Biochemist: The target is an acyl carrier protein from Pseudoxanthomas: MNEKDRILDRLRTMLQERFDADPNQVTEETKLSQLGVDSILMADMMIDIESDLDFTFKTLDLPKNPSVGDVVRLIQESMQPAG

The starting minibinder is: SPEEELRILRRVLGFFIPVLGEYLPQALEAAARYGELSEEEKEREALRKRAAERFVAYIERRLAAQ

Co-folded model of the target and the binder:
Amino acid sequence: MNEKDRILDRLRTMLQERFDADPNQVTEETKLSQLGVDSILMADMMIDIESDLDFTFKTLDLPKNPSVGDVVRLIQESMQPAG
Amino acid sequence: SPEEELRILRRVLGFFIPVLGEYLPQALEAAARYGELSEEEKEREALRKRAAERFVAYIERRLAAQ
Repeated sequence: MNEKDRILDRLRTMLQERFDADPNQVTEETKLSQLGVDSILMADMMIDIESDLDFTFKTLDLPKNPSVGDVVRLIQESMQPAG
Repeated sequence: SPEEELRILRRVLGFFIPVLGEYLPQALEAAARYGELSEEEKEREALRKRAAERFVAYIERRLAAQ
């Protein structure tokens, strides 16, 4: 299983546990707003993702109304070594 | 380098400050209408409040580490 699939599965688990989102309906195209996740709840989940995946976000540059895929890409970008 | 760390911190704070700016007015409105909220809405407001508390603590930890 690749890194992207692991990250997506971790997000699905968090969304299910915290917001009762059906993991079978969560794809990269799913908007967090569709799941009832506003910006403060998204920030809270991203803080937990740092601890769960043992990294620190380099930037939190997300578009307005981000999708699950946008969060996955940001995590992947932050986990890449600098050099 | 301390300059790179400051730049990263400024971008992190640039995200977090607007998040609090959206949260606070929404929290005040929900508090004013608390008796009109459904059980689901009350649960959601509790989650948002806990998230805001953790968010502030997180910012404090990021600042202390710099």

Where do they meet?

Structural biologist: Two binder helices cover the target's helix from Ser39 to Glu50 and nearby loops, where hydrophobic Ile40, Ile47 and Leu60 lie among acidic Asp38, Asp44 and Glu50. None of these binders has been made or tested, so all structures and outcomes are computed. Each trial mutates the best binder so far, the parent sequence.

Biochemist: Tyr58, on the binder's second helix, rests against target Ile47 and hydrogen-bonds to Glu50. After Y58S, how well does it bind?

Structural biologist: Less well, the predictions say. Serine keeps the Ile47 contact but seems too short to reach Glu50.

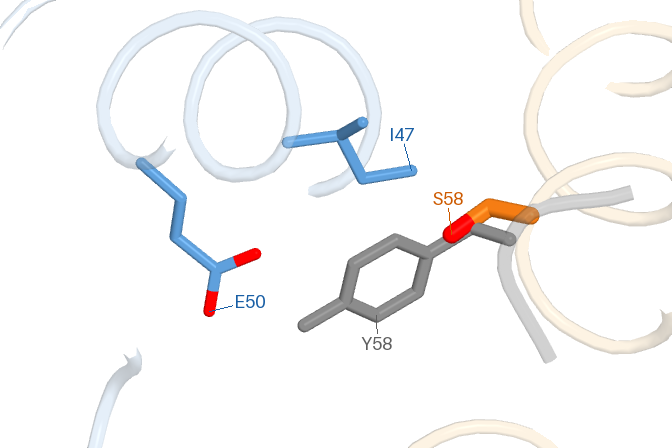
Y58S beside target Ile47 and Glu50, with the old side chain gray, the new one orange and target residues blue. Here and below, any dashes link polar atoms that lie close in one sampled model; a bond that most other predictions lack is treated as absent in the text.

Biochemist: On the same helix, Ala51 touches target Ile40 and Asp44. Does A51Y improve binding?

Structural biologist: No, predicted binding drops. Tyrosine adds target Leu41, but binder Arg48 loses Leu41 and its salt bridge to target Asp38. The ring may crowd out a useful neighbour.

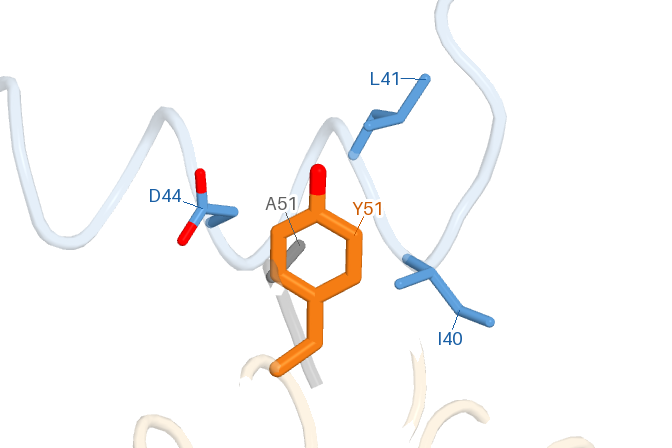
A51Y with target Ile40, Leu41 and Asp44.

Biochemist: On the binder's first helix, Phe15 lies against target Met42 and Leu60. Can F15M out-bind the parent sequence?

Structural biologist: No, it is a predicted tie, so phenylalanine stays. Methionine keeps only Leu60, though its flexible, nonpolar chain may be an adequate substitute here.

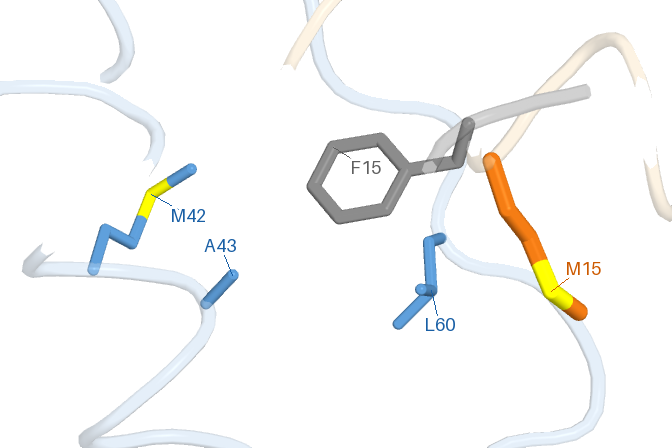
F15M with target Met42, Ala43 and Leu60.

Biochemist: Back at binder Ala51, over target Ile40 and Asp44, does binding survive A51S intact?

Structural biologist: No, it is predicted to weaken, although serine keeps both contacts and hydrogen-bonds to Asp44. Burying a hydroxyl beside Ile40 may cost more than that bond returns.

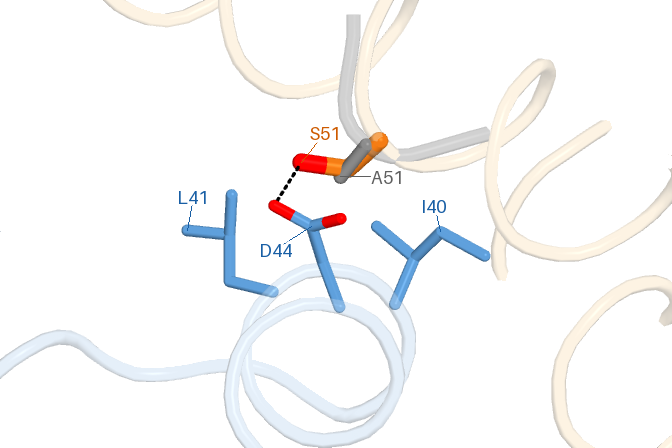
A51S with target Ile40, Leu41 and Asp44.

Biochemist: In the first helix, Ile8 grazes target Lys58, and Val12 grazes target Phe57 and Leu60. How is binding after I8Q and V12T?

Structural biologist: It is predicted to improve, making this the parent sequence. Neither new residue holds a lasting target contact, so contacts don't explain the gain.

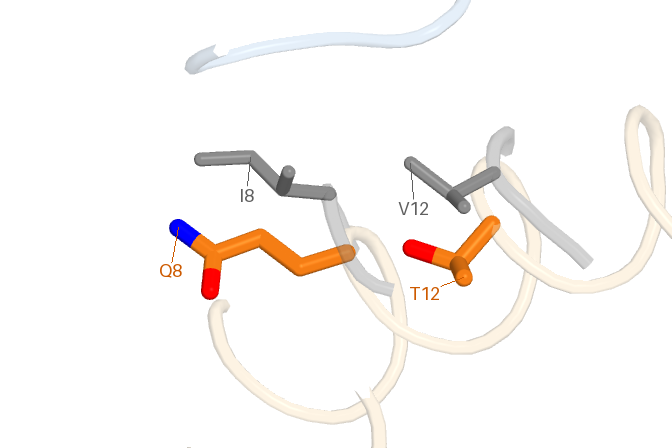
I8Q and V12T, with the old binder laid onto the new pose and no target residue near enough to draw.

Biochemist: Binder Glu22 hydrogen-bonds to target Ser39, while binder Ala52 and Phe55 meet target Ile40, the ring also reaching Ala43. Do E22Y, A52I and F55M together help?

Structural biologist: No, modelled binding is worse. Tyr22 lets go of the target, Ile52 only brushes Ile40, and Met55 keeps the ring's partners. Losing the Ser39 bonds may matter, but no mutation is isolated.

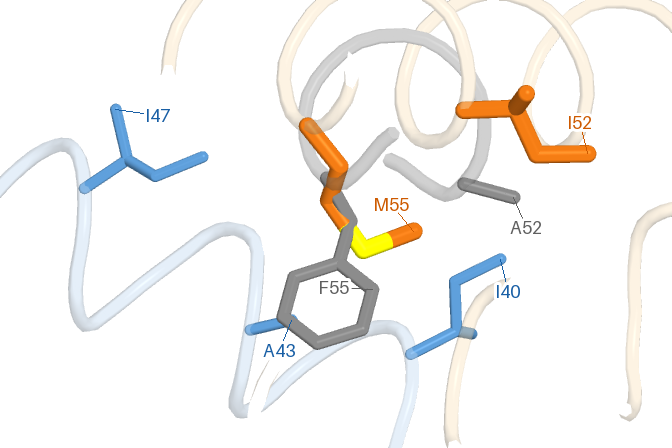
F55M and A52I with target Ile40, Ala43 and Ile47.

Biochemist: Take binder Phe55 alone, against target Ile40 and Ala43. Can F55I beat the parent sequence?

Structural biologist: Yes, it is predicted to, and it carries forward. Isoleucine keeps both contacts, while binder Phe15 gains target Leu62 and binder Phe16 gains target Ala43 and Ile47. A compact, branched side chain may let the first helix settle closer.

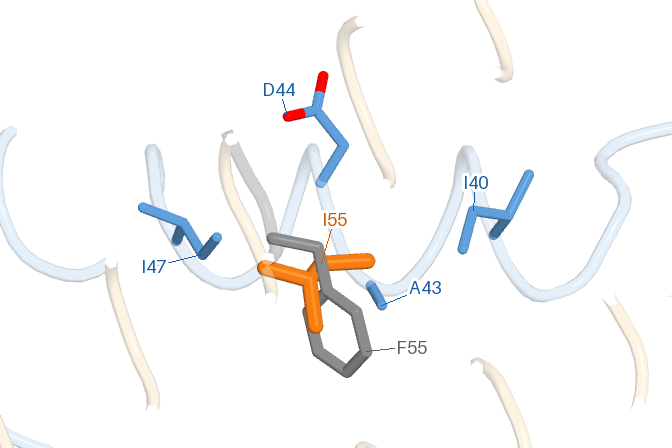
F55I with target Ile40, Ala43, Asp44 and Ile47.

Biochemist: Binder Arg48 forms a salt bridge with target Asp38 and lies along Ile40 and Leu41. Does binding survive R48P?

Structural biologist: Predicted binding weakens sharply. The bridge disappears, and proline scarcely reaches Ile40 and Leu41. Lacking a backbone amide hydrogen, it may also disturb the second helix.

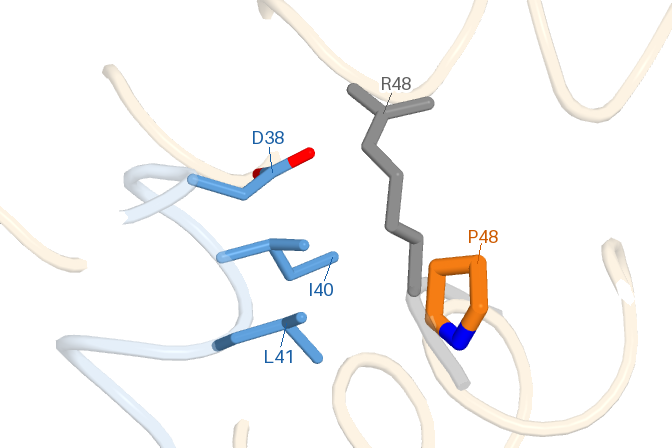
R48P with target Asp38, Ile40 and Leu41.

Biochemist: Val19, in the first helix, contacts target Ser39 and Ile40. How well does the V19I variant bind?

Structural biologist: Better in the predictions, and it becomes the parent sequence. Isoleucine keeps those partners and adds target Ala43, so its extra carbon probably fills a small gap.

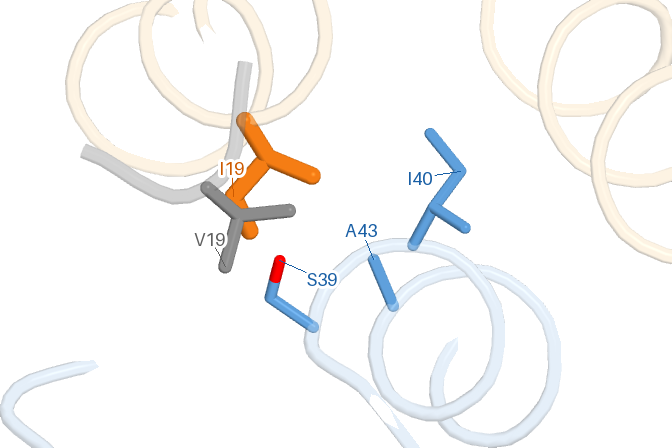
V19I with target Ser39, Ile40 and Ala43.

Biochemist: Leu47, in the second helix, just brushes target Leu41. Does L47R strengthen binding?

Structural biologist: No, computed binding falls. Arginine hydrogen-bonds to the backbone of target Arg18, which looks helpful and leaves the decline unexplained.

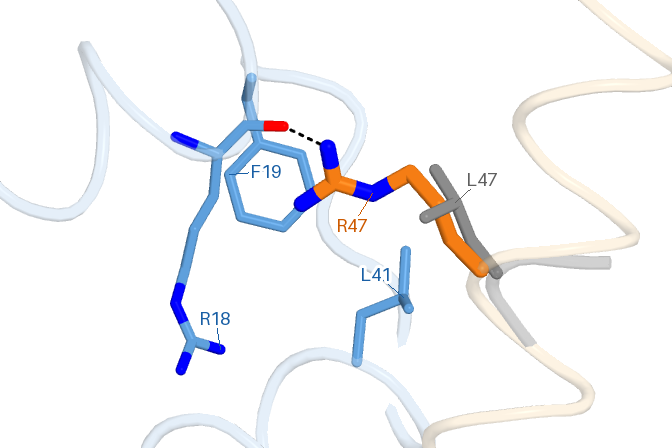
L47R with target Arg18, Phe19 and Leu41.

Biochemist: Binder Ala51 touches target Ile40 and Asp44, and binder Ile55 touches target Ile40, Ala43 and Ile47. Can A51H with I55M out-bind the parent sequence?

Structural biologist: No, it is predicted to fall far short. His51 adds target Leu41 and a hydrogen bond to Asp44, but Met55 loses Ile47, and binder Arg44 releases target Gly36 and Asp38. Crowding at 51, poorer packing at 55 or both could be responsible.

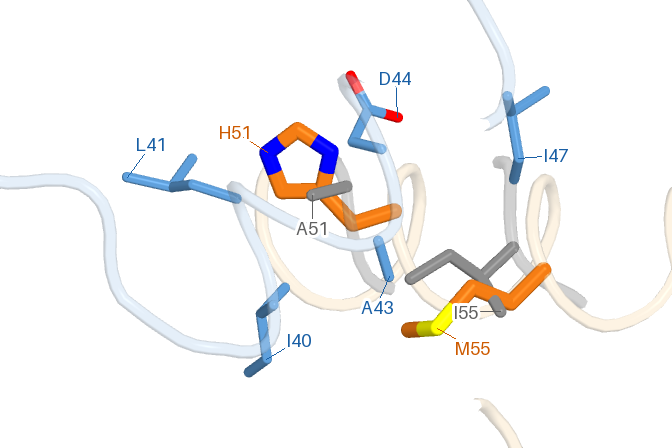
A51H and I55M with target Ile40, Leu41, Ala43, Asp44 and Ile47.

Biochemist: Binder Phe16 meets target Ala43 and Ile47, binder Gly21 has no stable partner, and binder Leu47 skims target Leu41. Does binding survive F16Y, G21L and L47R together?

Structural biologist: Yes, and it is predicted to improve, so all three carry forward. Tyr16 keeps the same partners, Leu21 stays off the target, and Arg47 engages target Phe19 and the Arg18 backbone. Since L47R alone does worse, those new contacts may not be the reason.

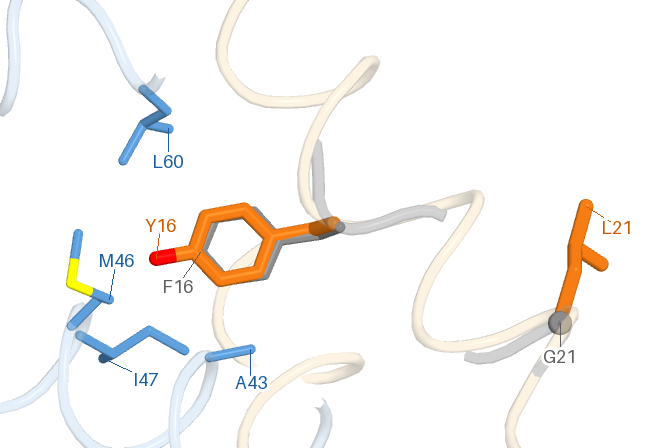
F16Y and G21L with target Ala43, Met46, Ile47 and Leu60.

Biochemist: Binder Arg44 holds target Gly36 and Asp38, binder Arg54 pairs with target Asp44, and binder Tyr58 meets target Ile47 and Glu50. How is binding after R44K, R54K and Y58T?

Structural biologist: It is expected to be weaker. Lys54 bridges to both target Asp44 and Asp48, but Lys44 loses Asp38 and Thr58 loses Glu50. The losses plausibly outweigh the gain, though their effects can't be separated.

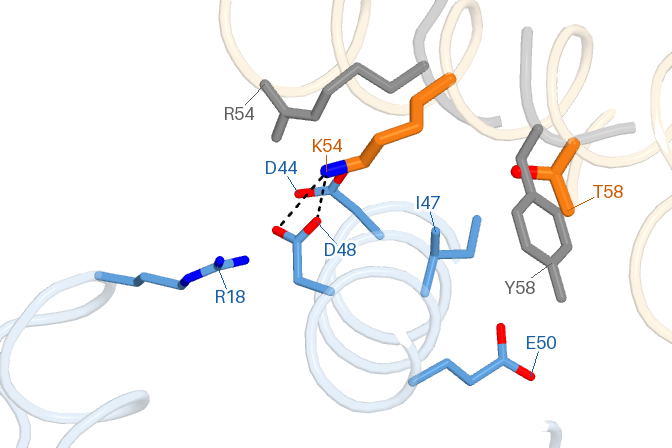
R54K and Y58T with target Arg18, Asp44, Ile47, Asp48 and Glu50.

Biochemist: Binder Phe15 now nestles among target Met42, Met46, Leu60 and Leu62. Does F15L improve binding?

Structural biologist: No, predicted binding is far worse. Leucine retains only Leu60. So does methionine in its tie, but against an earlier parent sequence. The ring may matter more now that it is better surrounded, or branched leucine may fit less well.

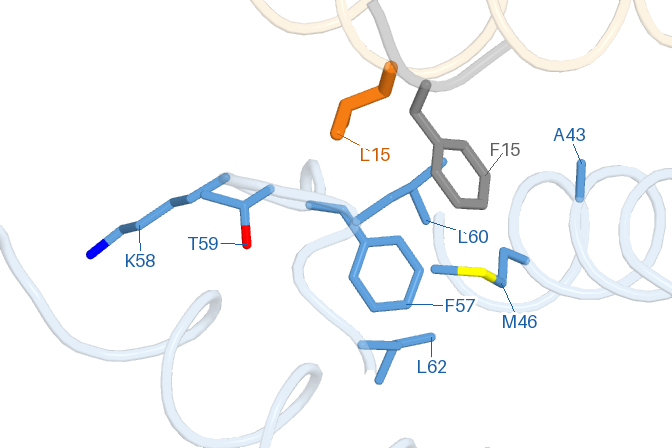
F15L with target Ala43, Met46, Phe57, Lys58, Thr59, Leu60 and Leu62.

Biochemist: Binder Arg48 pairs with target Asp38, and binder Tyr58 meets target Ile47 and Glu50. Can R48E with Y58D beat the parent sequence?

Structural biologist: No, it falls far behind in the predictions. Glu48 sits near Asp38, and Asp58 near Glu50, with the ring's packing gone. Repulsion between like charges probably contributes.

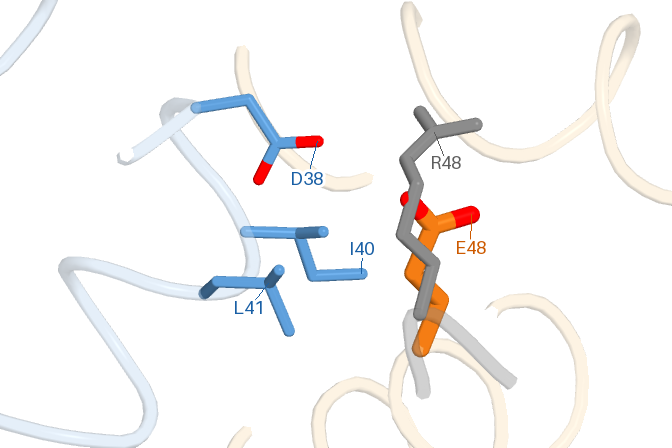
R48E with target Asp38, Ile40 and Leu41.

Biochemist: Binder Arg47 contacts target Arg18 and Phe19. Does binding survive the reversal, R47L?

Structural biologist: Yes, predicted binding is about the same, and the parent sequence keeps arginine. Leucine merely grazes target Leu41, so arginine's contacts seem dispensable. The earlier gain therefore likely comes from F16Y, G21L or both.

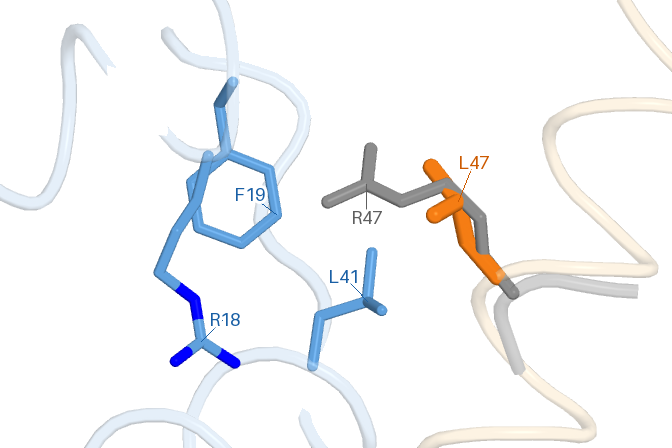
R47L with target Arg18, Phe19 and Leu41.

Biochemist: Binder Thr12 lightly touches target Leu60. How well does the T12S variant bind?

Structural biologist: About as well, by prediction, so threonine stays. Serine makes the same glancing contact, suggesting that the methyl group adds little.

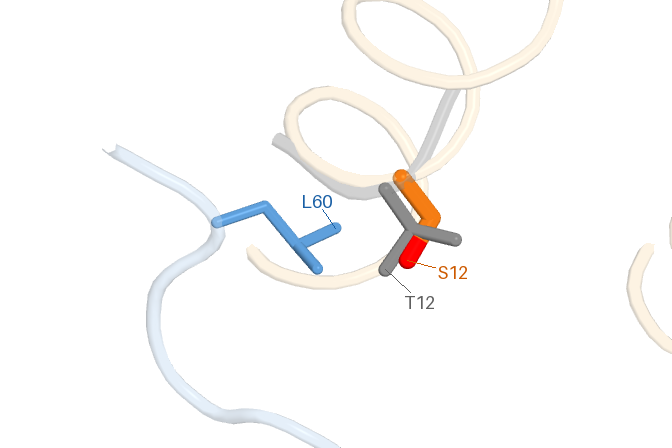
T12S with target Leu60.

Biochemist: Which design is best overall?

Structural biologist: The one carrying I8Q, V12T, F16Y, V19I, G21L, L47R and F55I, predicted to bind far better than the start: SPEEELRQLRRTLGFYIPILLEYLPQALEAAARYGELSEEEKEREARRKRAAERIVAYIERRLAAQ

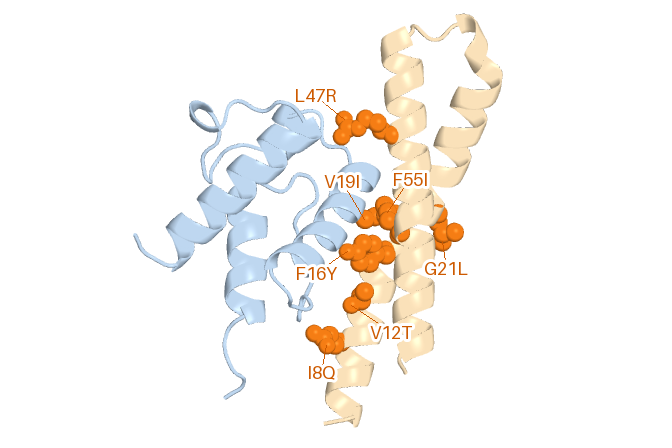
The final complex, with the target pale blue, the binder pale orange and side chains that differ from the start as orange spheres.

Biochemist: So what does this target want from a binder?

Structural biologist: The predictions favor a closely fitted hydrophobic centre. That means binder Phe15 among target Met42, Met46, Leu60 and Leu62, an aromatic ring at 16 over target Ala43 and Ile47, and isoleucines at 19 and 55 over target Ile40 and Ala43. Binder position 51 does best as small, nonpolar alanine.

Around that centre, they favor partners for the target's acids: binder Arg44 and Arg48 for Asp38, binder Arg54 for Asp44, and binder Tyr58 for Glu50. Binder positions 12 and 47 show some latitude in the final design. The predictions argue against leucine at 15, proline at 48, bulky or polar residues at 51, short side chains at 58, and acids facing the target's own.